Sequence changes in a nanobody modelled against a bacterial acetyltransferase

Target, a bacterial acetyltransferase: MLVADRDGAIVGYVCYGPTPMTEGTYDLYWIASDPQVRGQGVGASLVSGMEGDLRRQKARIIRVETSATEAYGPTRGFYASMKYNEEARIRDFYKVGDDLIILTKRV

Starting nanobody, numbered sequentially along the chain: QVKLQESGGGLVQPGESLTLSCAVSVRLSSLLEVGWYRQAPGKQREMVASILANGFMLYLDSVKGRFTVSRDNTKNTVKLQMNSLKPEDTAIYYCNALRLERGTIQIYWGQGTQVTVSS

All structures and outcomes here are computed predictions, not laboratory measurements.

1. The first mutant combines F56L and L58E in CDR2 with N96D in CDR3. In the starting design, the initial reference, Phe56 rests on target Arg6, Gly41, Val42 and Ser45, Leu58 lies against target Ala4 and Gly49, and Asn96 hydrogen-bonds to target Arg56. Predicted binding is greatly reduced, and no reliable pose emerges. A carboxylate against small nonpolar residues is a plausible cause, although the three changes cannot be separated.

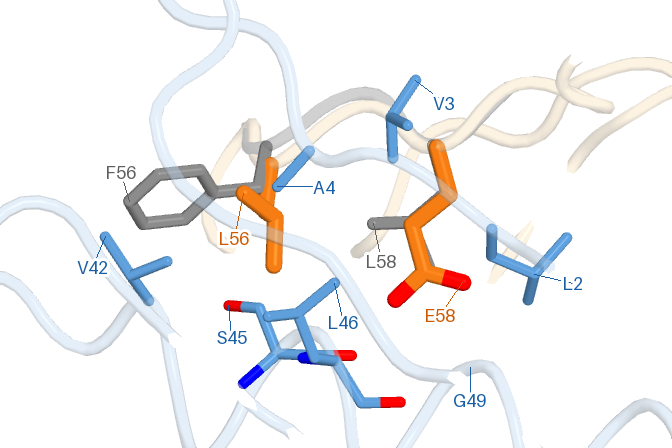
L58E and F56L overlaid on the reference pose near target Ala4, Val42, Ser45 and Gly49, with old side chains gray, new ones orange and target residues blue. In every panel, a dashed line is a polar contact in that particular model; the text goes by what most predictions agree on, which may be fewer bonds.

2. L98E replaces a CDR3 leucine that leans on target Arg56. The mutant ranks far lower than the reference, and its placement is uncertain. An acid beside an arginine looks complementary, but here it may fail to repay the loss of nonpolar contact.

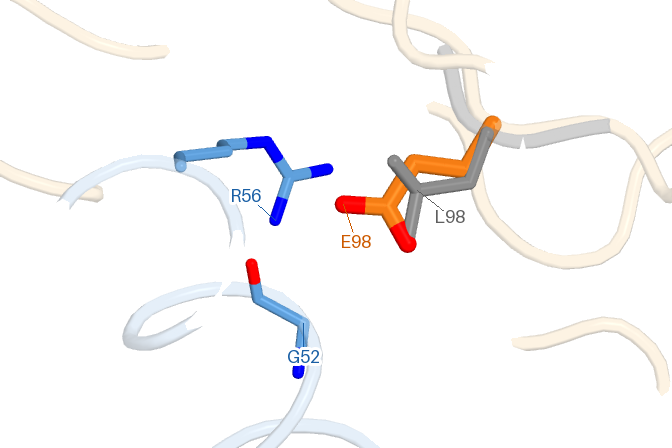
L98E overlaid on the reference pose beside target Gly52 and Arg56.

3. I107T puts a smaller, polar residue in place of a CDR3 isoleucine that also contacts target Arg56. Predicted binding is essentially unchanged, and the change is not kept. Thr107 only grazes the arginine, suggesting that close packing here contributes little.

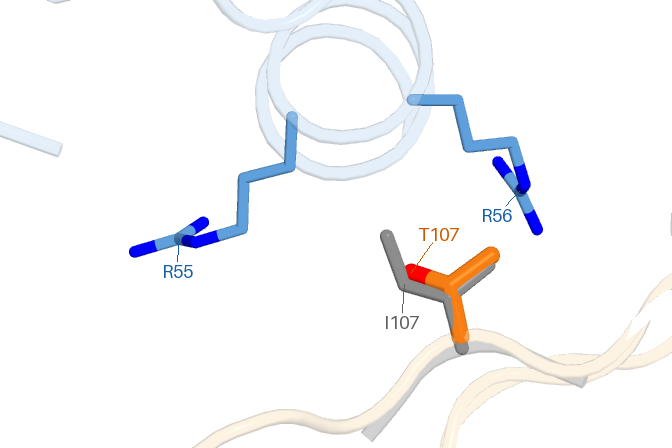
I107T beside target Arg55 and Arg56.

4. M57K alters a CDR2 residue whose backbone hydrogen-bonds to that of Asp5, in a target strand. Predicted binding is improved, and this mutant becomes the reference. Lys57 keeps the backbone bond and adds no contact, so the contacts do not explain the gain. Longer-range attraction to the aspartate is one possibility.

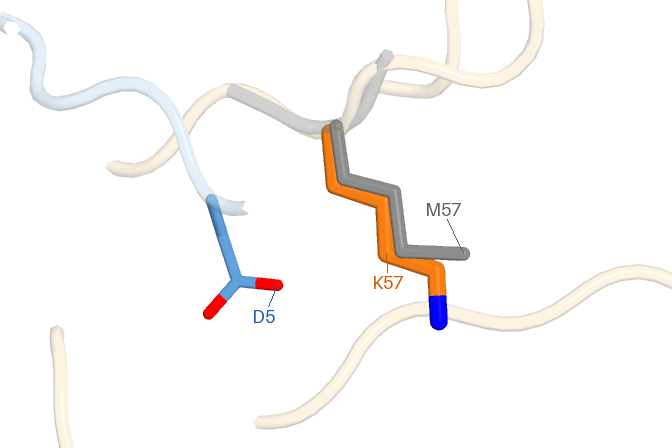
M57K beside target Asp5.

5. L52S, L58P and Y59V all fall in CDR2. Leu52 touches target Ser45, Leu58 covers target Ala4 and Gly49, and Tyr59 lies on target Asp5 while pairing its backbone with target Val3. The calculation strongly disfavors the mutant and yields no dependable complex. Proline may distort the segment that pairs with the target strand, and the two smaller side chains could also cost packing.

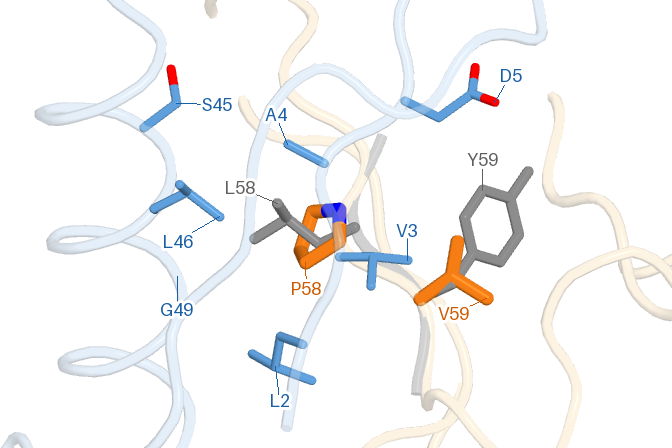
L58P and Y59V superposed on the reference pose near target Val3, Ala4, Asp5 and Gly49.

6. L58Q exchanges the leucine over target Ala4 and Gly49 for a polar residue of similar size. Predicted affinity decreases sharply, and the nanobody cannot be placed with confidence. This single change isolates position 58. Leucine probably fills the space that these small residues leave between the target's strand and helix, where an amide would shed water without finding good hydrogen-bond partners.

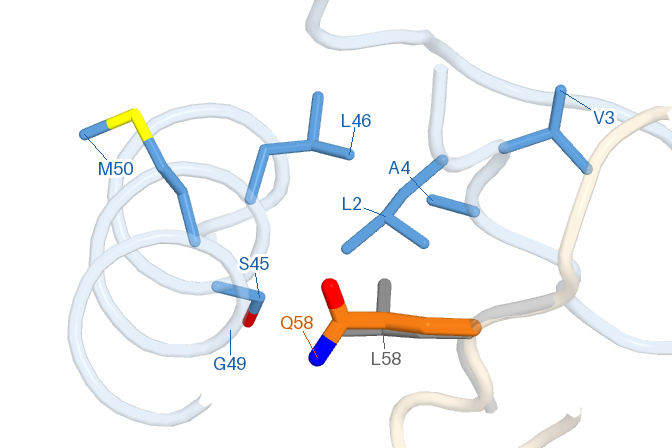
L58Q superposed on the reference pose among target Leu2, Ala4, Leu46 and Gly49.

7. E33D, F56Y and L98R alter all three CDRs. Glu33 forms a salt bridge with target Arg56, Leu98 lies against the same arginine, and Phe56 meets target Arg6, Gly41, Val42 and Ser45. The predicted effect is strongly negative, with no trustworthy pose to inspect. Arg98 may be repelled by the target's arginines, or the tyrosine hydroxyl may fit poorly, but neither effect is isolated.

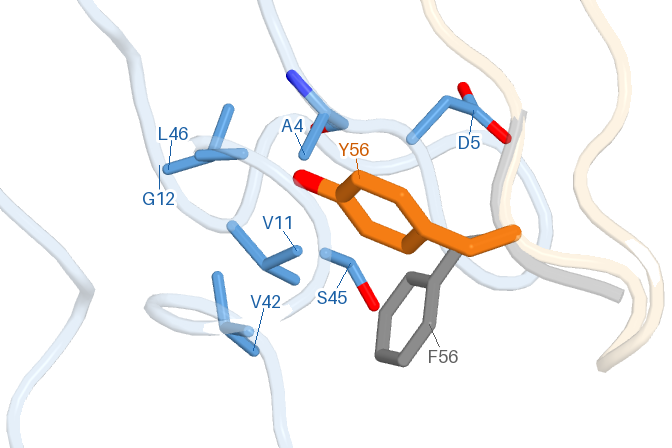
F56Y laid onto the reference pose near target Ala4, Val42, Ser45 and Leu46.

8. F56I substitutes a branched aliphatic side chain for the ring that spans target Arg6, Gly41, Val42 and Ser45. The mutant ranks higher and becomes the reference, now carrying M57K and F56I. Ile56 contacts a smaller patch, target Val42 and Ser45. A compact hydrophobic group may sit more comfortably on this helix, although the contacts alone do not account for the gain.

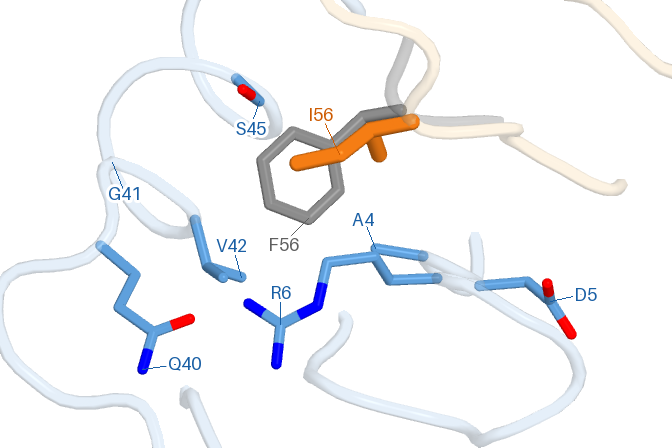
F56I with target Arg6, Gly41, Val42 and Ser45.

9. L58A is combined with N96Y and I105T in CDR3. Leu58 sits on target Ala4 and Gly49, Asn96 hydrogen-bonds to target Arg56, and Ile105 touches target Arg55. Predicted binding is much reduced, and the binding mode is unresolved. Given the sensitivity seen with L58Q, a cavity left by Ala58 is a reasonable suspect, though the other changes may contribute.

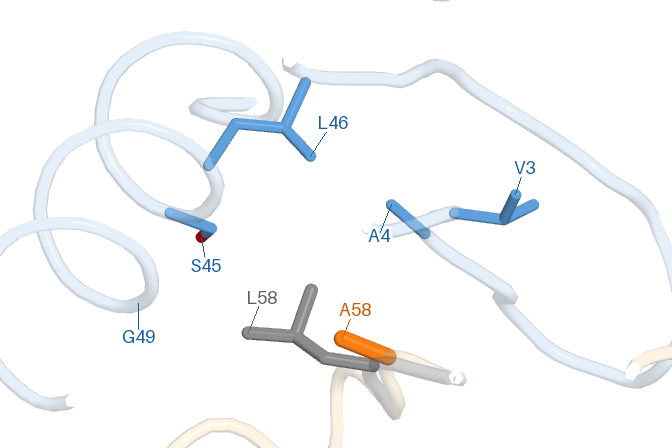
L58A laid onto the reference pose near target Ala4, Leu46 and Gly49.

10. N96Y, L98E and I107T reshape CDR3. All three original residues contact target Arg56, with Asn96 supplying a hydrogen bond and Ile107 also reaching target Arg55 in this reference. The calculation favors the mutant, and all three changes are carried forward. Tyr96 hydrogen-bonds to target Arg56 and lies against it, Glu98 forms salt bridges with both arginines, and Thr107 stays in contact with Arg56. Nanobody framework Arg45 also gains a backbone hydrogen bond to target Gln57. Since L98E alone is strongly disfavored in mutant 2, its effect appears to depend on context. The tyrosine ring may hold target Arg56 where the glutamate can pair with it, but no single change can be credited.

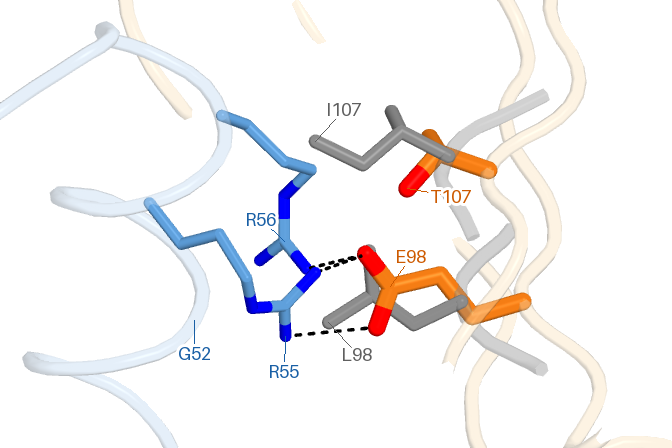
L98E and I107T with target Gly52, Arg55 and Arg56.

11. Y96E introduces an acid in place of the tyrosine that flanks and hydrogen-bonds to target Arg56. The mutant ranks far lower. Glu96 does form a salt bridge with the arginine, but the hydrogen bonds from nanobody Tyr37 to target Asp53 and from nanobody Arg45 to target Gln57 disappear. So does a contact that Ile56 makes with target Arg6 in the reference. Another charge pair apparently cannot replace the ring's support of the surrounding interface.

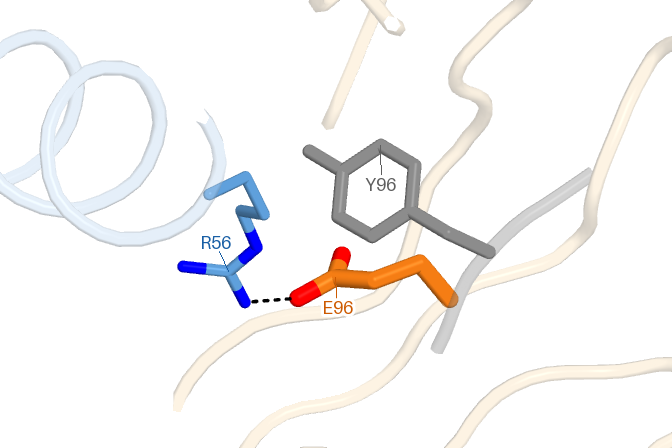
Y96E beside target Arg56.

12. E33D shortens the CDR1 acid that forms a salt bridge with target Arg56. Predicted binding is about the same, and the reference keeps Glu33. Asp33 scarcely reaches the arginine, and nanobody Ile56 loses contact with target Arg6 and Val42. The bridge may be dispensable because Glu98 also pairs with that arginine.

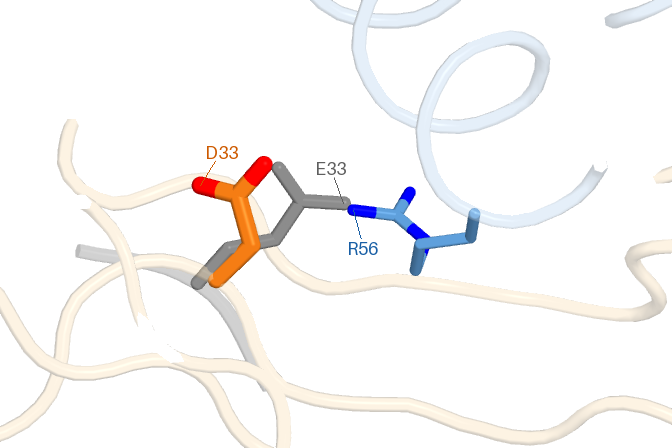
E33D beside target Arg56.

13. Y96A removes the ring and hydroxyl of the tyrosine that engages target Arg56. Predicted affinity decreases greatly. Ala96 makes no persistent contact with the target, Glu98 loses its packing against the arginine, and nanobody Arg45 no longer bonds to target Gln57. Together with Y96E, this suggests that Tyr96 organizes its neighbors in addition to making its own contacts.

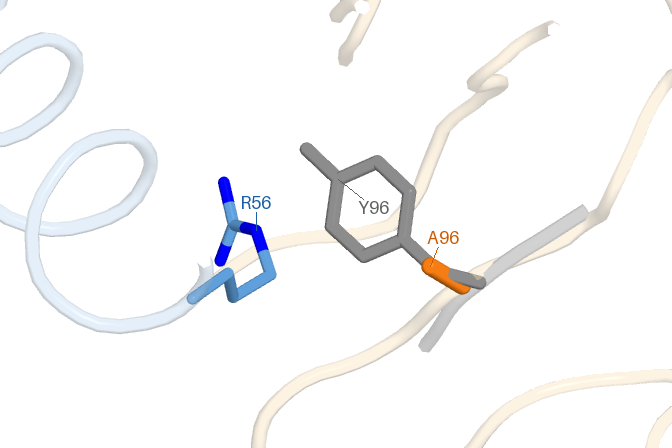
Y96A beside target Arg56.

14. E33A, L58P and Y96F are made together. Glu33 and Tyr96 hold target Arg56 by a salt bridge and a hydrogen bond, respectively, while Leu58 rests on target Ala4 and Gly49. The predicted effect is large and negative, and no convincing pose is found. Proline at the sensitive position 58 could be sufficient, so this mutant does not show whether the Tyr96 hydroxyl matters.

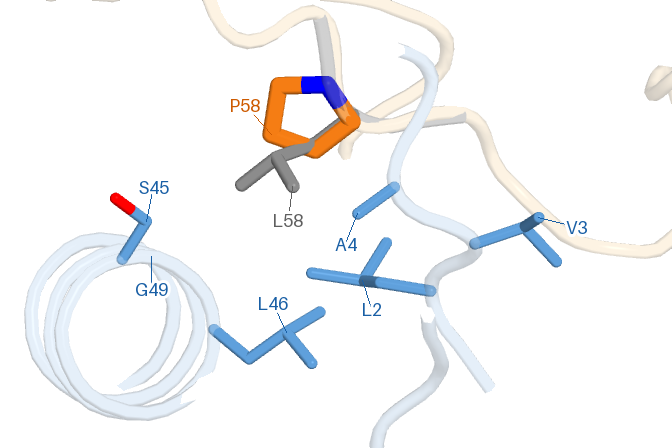
L58P overlaid on the reference pose near target Val3, Ala4, Leu46 and Gly49.

15. K57A accompanies two reversions, Y96N and E98L. Lys57 pairs through its backbone with target Asp5, Tyr96 hydrogen-bonds to target Arg56, and Glu98 bridges target Arg55 and Arg56. The calculation strongly disfavors the mutant. Ala57 and Asn96 retain the hydrogen bonds, and Leu98 touches target Gly52 and Arg56, but the salt bridges from position 98 are gone and the pose shifts. Nanobody Arg45 loses its bond to target Gln57, and Thr107 its packing against target Arg56. The decline probably reflects the undoing of earlier gains, in unknown proportions.

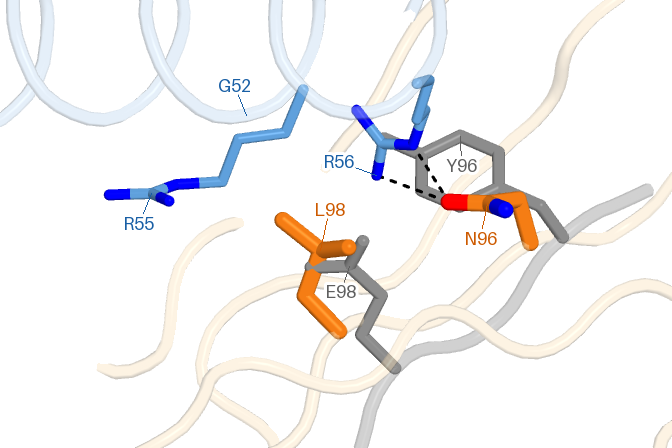
E98L and Y96N with target Gly52, Arg55 and Arg56.

16. L52F enlarges the CDR2 residue that touches target Ser45. Predicted binding is reduced. Phe52 still meets the serine, but Leu58 loses contact with target Gly49, Glu98 its packing against target Arg56, and nanobody Arg45 its bond to target Gln57. The ring may act as a wedge that eases the nanobody away from the helix.

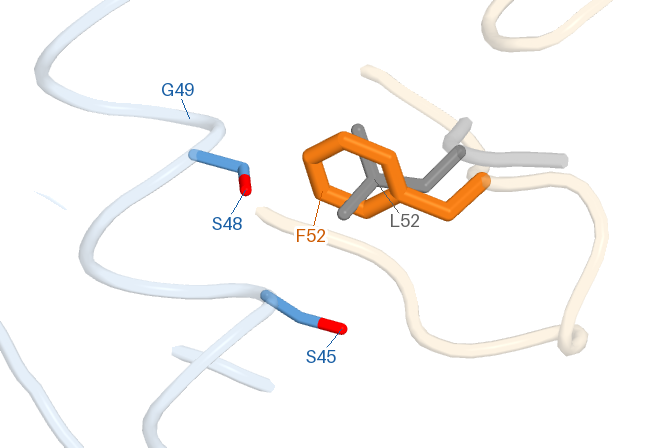
L52F with target Ser45, Ser48 and Gly49.

17. I105T replaces the CDR3 isoleucine lying against target Arg55. Predicted binding is effectively unchanged, and the reference retains Ile105. Thr105 makes only a glancing contact with the arginine, which suggests that this packing is peripheral.

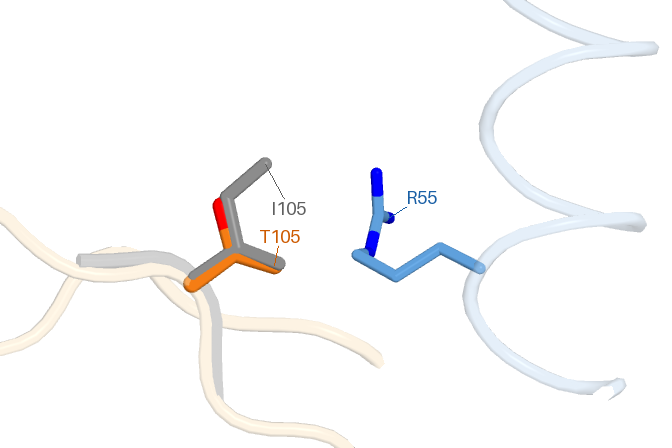
I105T beside target Arg55.

The best design is mutant 10, which carries F56I, M57K, N96Y, L98E and I107T. It ranks far higher than the starting nanobody, and its interface is predicted with confidence.

Final sequence: QVKLQESGGGLVQPGESLTLSCAVSVRLSSLLEVGWYRQAPGKQREMVASILANGIKLYLDSVKGRFTVSRDNTKNTVKLQMNSLKPEDTAIYYCYAERLERGTIQTYWGQGTQVTVSS

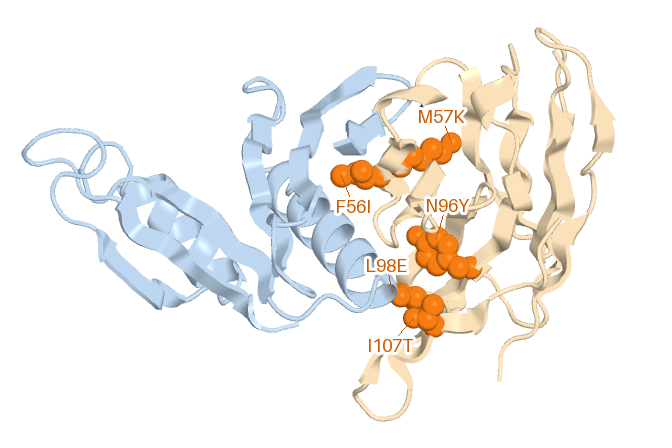
The final complex, with the target pale blue, the nanobody pale orange and side chains that differ from the start shown as orange spheres.

The predictions favor a binder that engages two neighboring regions of the target. At the first, the backbones of nanobody residues 57, 59 and 61 pair with target Asp5, Val3 and Met1, while CDR2 side chains meet the adjacent helix. Hydrophobic Leu58 appears central, since every mutant that replaces it ranks far lower, although only glutamine is tested alone. Aliphatic side chains are preferred to phenylalanine nearby, namely leucine at 52 and isoleucine at 56, and lysine is preferred to methionine at 57.

At the second region, the predictions favor enclosing target Arg56 with aromatic and acidic side chains: nanobody Tyr96, framework Tyr37 and Trp109, and Glu98, which also reaches target Arg55. Glu98 is favored only in a combination that includes Tyr96. Aspartate at 33 and threonine at 105 or 107 are each tolerated. The changes to avoid, by these calculations, are polar, small or proline residues at 58, added bulk at 52, loss of the ring at 96, and acids placed near target Arg56 on the strength of charge alone.